Student: The target is FK506-binding protein 2 from Emericella nidulans: ASLGVETTHGVECNRKTTKGDTVKMHYRGTLAEDGSQFDASYDRGTPFKFKLGAGRVIKGWDEGLLDMCVGEKRTLTIPPEYGYGDRGIGPIPGGATLIFQTELLEIEGVPKDEL

The starting binder is a nanobody: DVQLVESGGGLVQPGGSLRLSCAASGFTFSDYWMGWFRQAPGKEREFIGTINPGGDKTWYAVSEKGRFTISRDNSKNTLYLQMNSLRPEDTAVYYCARGQDMVSGWKNPYWGQGTLVTVSS

What does the site look like?

Tutor: The target offers a hydrophobic pocket formed by Y27, F48, V57, I58, W61 and F100. Around it lie F38, Y84, the charged D39, R44 and R56, and a nonpolar loop from I89 to I92. Numbering is sequential along each chain, with no antibody scheme. All structures and binding effects here are computed estimates that only experiments could confirm.

Student: Each step modifies the template, the best design so far. What comes of D31W in the binder's CDR1 with W59F in CDR2?

Tutor: Predicted binding is about unchanged, so the start remains the template. The starting nanobody cannot be placed reliably on the target. In this variant, W31 grazes target R44 and T46, and F59 rests against target G90 and P91, without evident benefit.

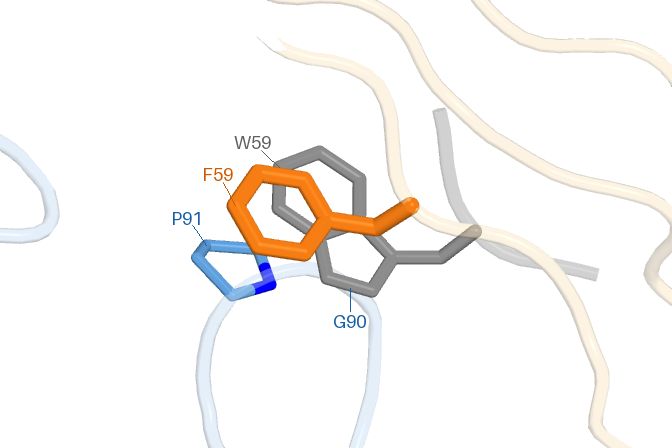
W59F with target G90 and P91, showing the old side chain in gray, the new one in orange and target residues in blue. Dashes in these pictures mark polar contacts in a single prediction; the description keeps to bonds found in a majority of the models.

Student: What about W106F in CDR3?

Tutor: Again, predicted binding is essentially unchanged. With either ring the placement is uncertain, leaving no contacts to interpret.

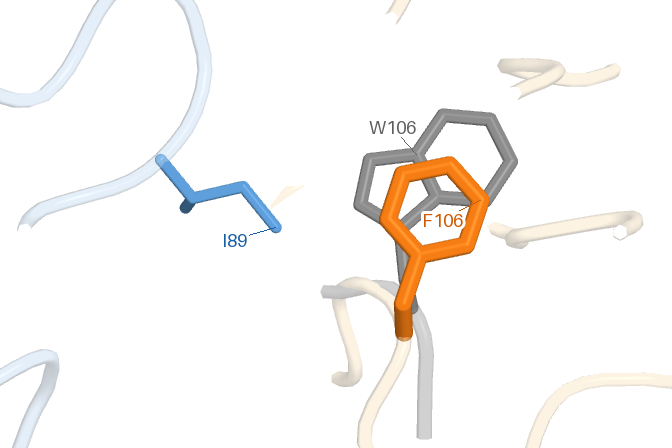
W106F with target I89.

Student: And W59Y with N108E in CDR3?

Tutor: The pair leaves predicted binding about the same. A smaller aromatic and an added negative charge still yield no dependable pose.

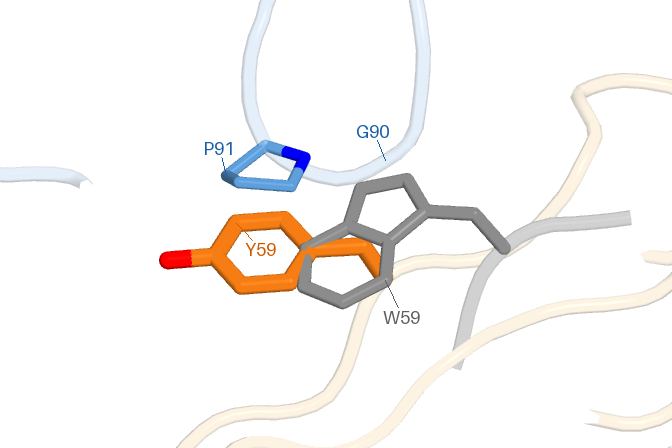
W59Y with target G90 and P91.

Student: How do M102E and K107L, both in CDR3, fare?

Tutor: Predicted binding is reduced. The loop gains an acid and loses a base, but without a trustworthy pose, contacts cannot explain the loss.

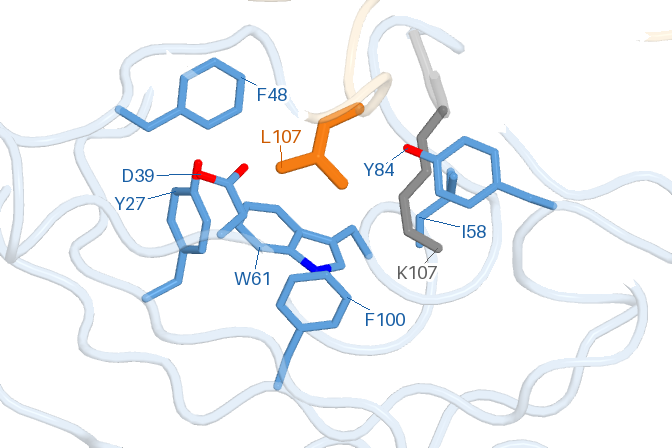
K107L, with the old binder laid onto the new pose, among target residues including Y27, F48, W61 and Y84.

Student: What about W59S with V103I in CDR3?

Tutor: These also reduce predicted binding. One removes a large ring and the other lengthens a branched side chain. The pose stays unresolved, and neither can be blamed individually.

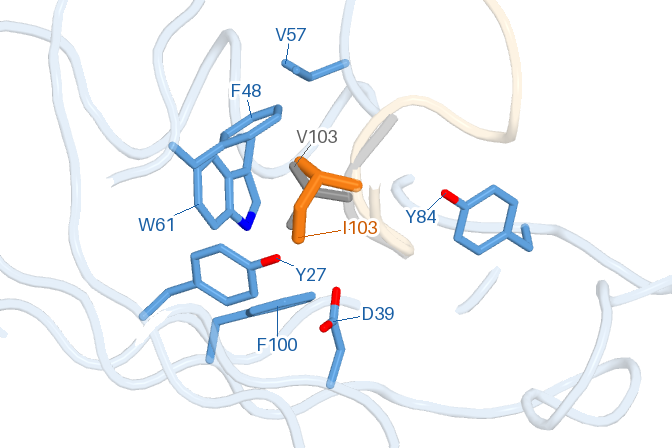
V103I among target residues including Y27, F48, V57, W61 and F100.

Student: And M102E alone?

Tutor: Predicted binding is reduced, so the template is still the start. No reliable contacts are available, but I infer that position 102 suits a hydrophobic side chain better than a carboxylate, which is costly to bury.

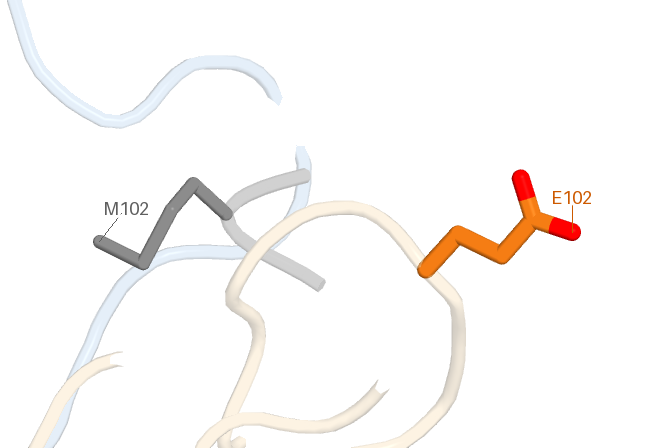
M102E, with the old binder laid onto the new pose and no target residue close enough to draw.

Student: What do D31Y and W33L do in CDR1?

Tutor: They leave predicted binding roughly unchanged. Adding a ring at one position and removing one at the other does not settle where the nanobody sits.

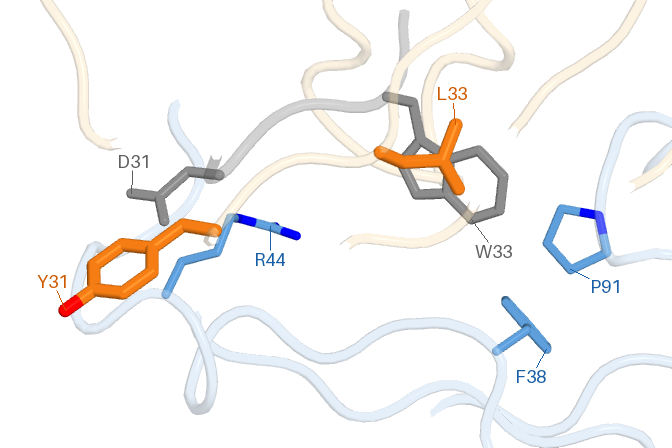
W33L and D31Y with target F38, R44 and P91.

Student: How about Q100D with K107R in CDR3?

Tutor: Predicted binding is improved, and this becomes the template. A credible pose emerges, with D100 just brushing target R44 and R107 lying against target R56. An acid near R44 may be electrostatically favorable, and arginines can stack despite their like charges, but this step cannot separate the substitutions.

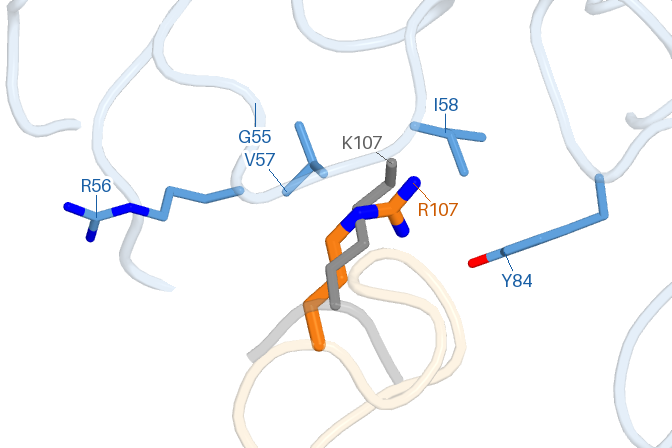
K107R with target G55, R56, V57, I58 and Y84.

Student: What does N108E do on this template?

Tutor: Predicted binding is about unchanged, so N108 stays. The asparagine hardly reaches target R56, whereas glutamate lies against it and forms a salt bridge. Binder R107 also gains a hydrogen bond to the backbone of target G55. The cost of stripping water from the charges may cancel these gains.

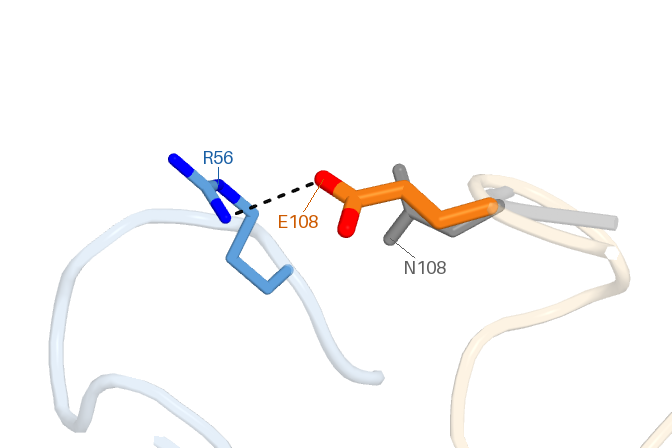
N108E with target R56.

Student: And the shorter acid, N108D?

Tutor: It too leaves predicted binding much the same. A salt bridge replaces the glancing contact with target R56, but the extra ion pair brings no clear advantage.

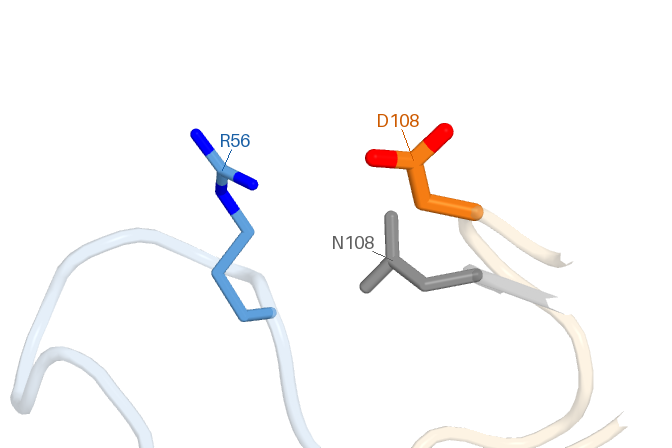
N108D with target R56.

Student: What if R107K restores the lysine?

Tutor: Predicted binding is essentially unchanged, and the template keeps R107. Lysine trades packing against target R56 for a hydrogen bond to the target's G55 backbone, while binder F47 and T50 gain contact with target G90. Since either base serves, Q100D probably accounts for the earlier improvement.

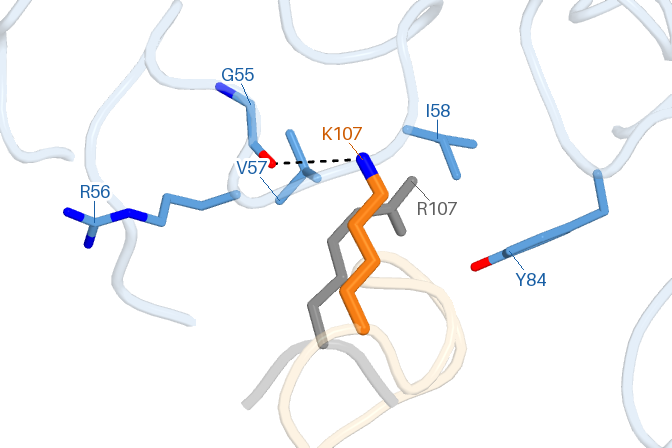
R107K with target G55, R56, V57, I58 and Y84.

Student: What follows from D100S with S104G in CDR3?

Tutor: Predicted binding is reduced, and both are dropped. In the template, D100 skims target R44, and S104 lightly meets target F48, R56, V57 and Y84. The variant loses its reliable pose. Removing the charge or loosening the loop could be responsible, but such faint contacts do not say which.

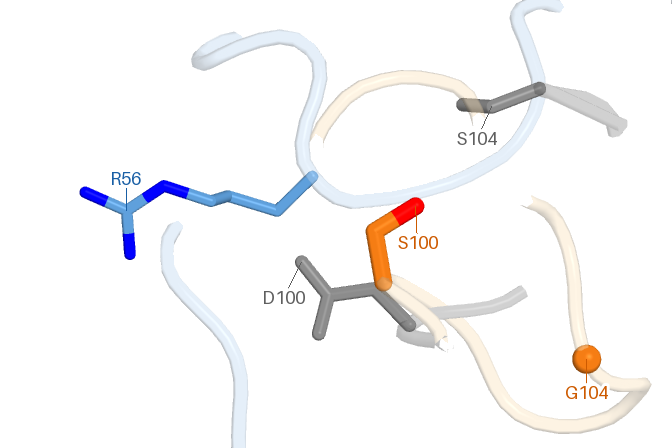
S104G and D100S near target R56, with the old binder laid onto the new pose.

Student: What about F29L in CDR1 with M102W?

Tutor: Together they improve predicted binding, and both enter the template. Neither residue at 29 makes lasting contact with the target. Like methionine, W102 nestles against target F38, D39, I89 and P91, and its backbone hydrogen-bonds to target D39 and Y84. Its contact with target I92 is lost, as are binder V103's backbone bond to target Y84 and binder R107's packing against target R56.

The broad indole may cover this largely nonpolar patch better, but the contacts do not explain the gain, and F29L could contribute indirectly.

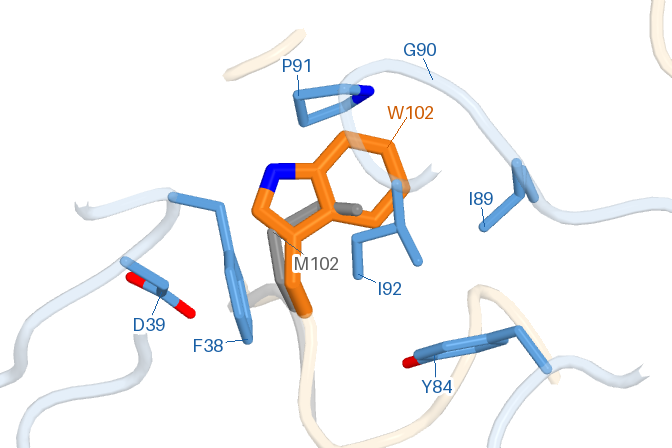
M102W with target F38, D39, Y84 and I89 through I92.

Student: And D101G, next door in CDR3?

Tutor: Predicted binding is greatly improved, making this the new template. D101 lies against target F48, whereas glycine only grazes target D39. Binder D100 now takes over the F48 contact, and binder R107 regains target R56. The likely benefit is removing a carboxylate from beside an aromatic ring and near the target's acidic D39. Glycine may also let the loop adopt a better-fitting shape.

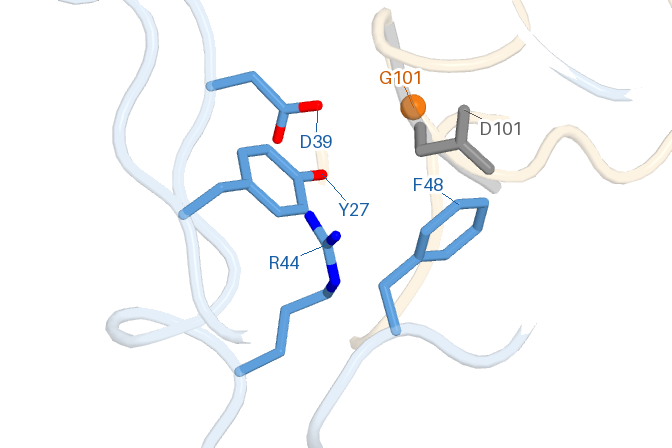
D101G with target Y27, D39, R44 and F48.

Student: How does D31T with W106F turn out?

Tutor: Predicted binding is sharply reduced, so neither is kept. In the template, D31 barely reaches target R44 and W106 leans on target I89; the variant can no longer be placed with confidence. The large ring may help seat CDR3, though D31T could also be responsible. W106F is neutral on the starting design, but that design has no settled pose to lose.

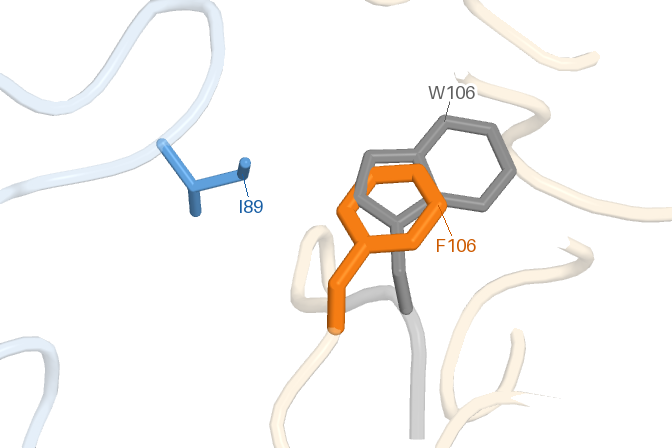
W106F with target I89.

Student: What if D100Q and W102M restore those original residues?

Tutor: Predicted binding is slightly reduced, and the template stands. Q100 still contacts target F48. M102 keeps the backbone bonds but loses target I89, G90 and I92, and binder N108 lets go of target R56. In exchange, binder W33 meets target D39, W59 hydrogen-bonds to the target's G90 backbone, and the V103 backbone bonds to target Y84. These gains may cushion the loss, which cannot be assigned to either substitution alone.

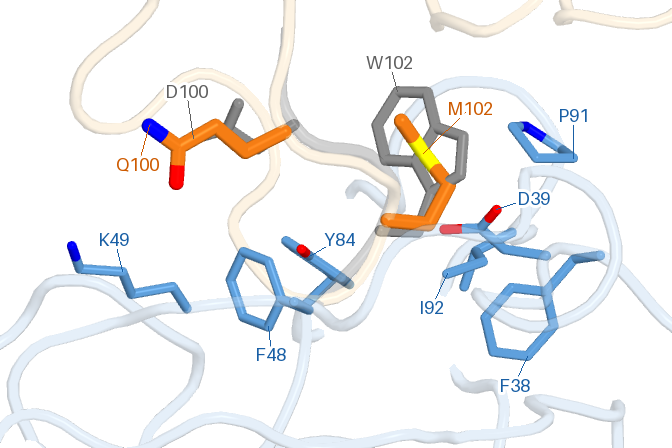
W102M and D100Q with target residues including F38, D39, F48, Y84 and P91.

Student: What does N108D do on the current template?

Tutor: Here predicted binding is reduced, so N108 stays. The asparagine now rests against target R56 and hydrogen-bonds to its backbone. Aspartate exchanges these for a salt bridge, and binder R107 loses its R56 contact too. The same substitution is neutral on the earlier template, plausibly because asparagine has little to give up there.

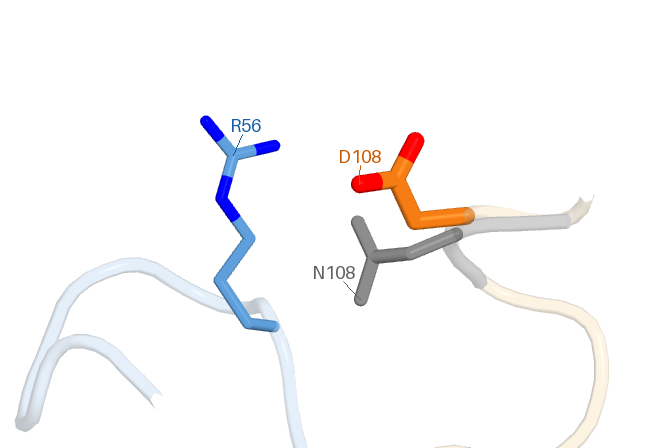
N108D with target R56.

Student: And W33Y together with N108D?

Tutor: Predicted binding is about unchanged, and the template is retained. W33 touches target P91, whereas Y33 lies against target D39 and R44, hydrogen-bonding to D39 and the F38 backbone. D108 loses asparagine's bond to the target's R56 backbone but keeps the packing and adds a salt bridge. Binder D31, D100 and S104 gain hydrogen bonds to target G45, R44 and R56, respectively, while W102 loses target I92. Given the result for N108D alone, tyrosine appears to compensate, perhaps because its hydroxyl suits this polar edge.

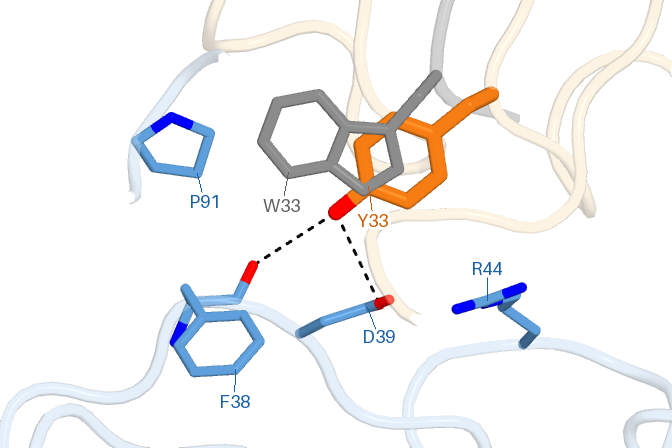
W33Y with target F38, D39, R44 and P91.

Student: Which design is best overall?

Tutor: It carries F29L, Q100D, D101G, M102W and K107R. Predicted binding is greatly improved over the start, with moderate confidence in the modelled interface. Its sequence is: DVQLVESGGGLVQPGGSLRLSCAASGFTLSDYWMGWFRQAPGKEREFIGTINPGGDKTWYAVSEKGRFTISRDNSKNTLYLQMNSLRPEDTAVYYCARGDGWVSGWRNPYWGQGTLVTVSS

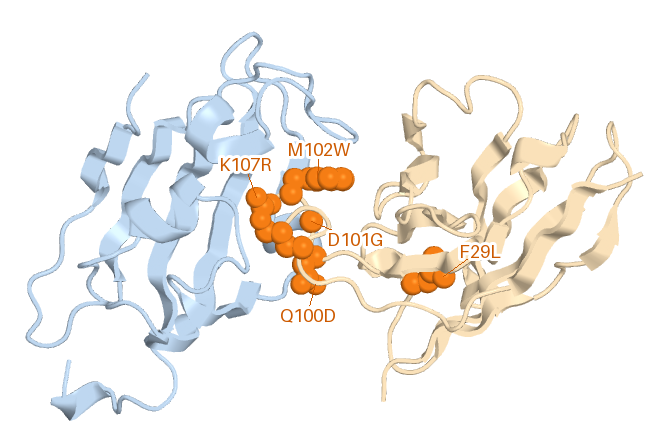
The final complex, with the target in pale blue, the binder in pale orange and side chains that differ from the start as orange spheres.

Student: So what does this target want from a binder?

Tutor: The predictions favor an interface carried by a CDR3 with a hydrophobic tip. Binder V103 sits among target Y27, F48, V57, W61 and F100. W102 spans target F38, D39 and the I89 to I92 loop, which binder W33, W59 and W106 also contact. The binder's backbone supplies hydrogen bonds, from W102 to target D39 and Y84, from V103 to target I58, and from G105 to target Y84.

Around that tip, they most clearly favor glycine over aspartate at 101. They also support aspartate at 100, arginine or lysine at 107, and asparagine at 108 against target R56. They argue against an acid at 102 and against the pairs W59S with V103I, D100S with S104G, and especially D31T with W106F. An acid at 108 can form a salt bridge with target R56, but predicted binding is at best unchanged.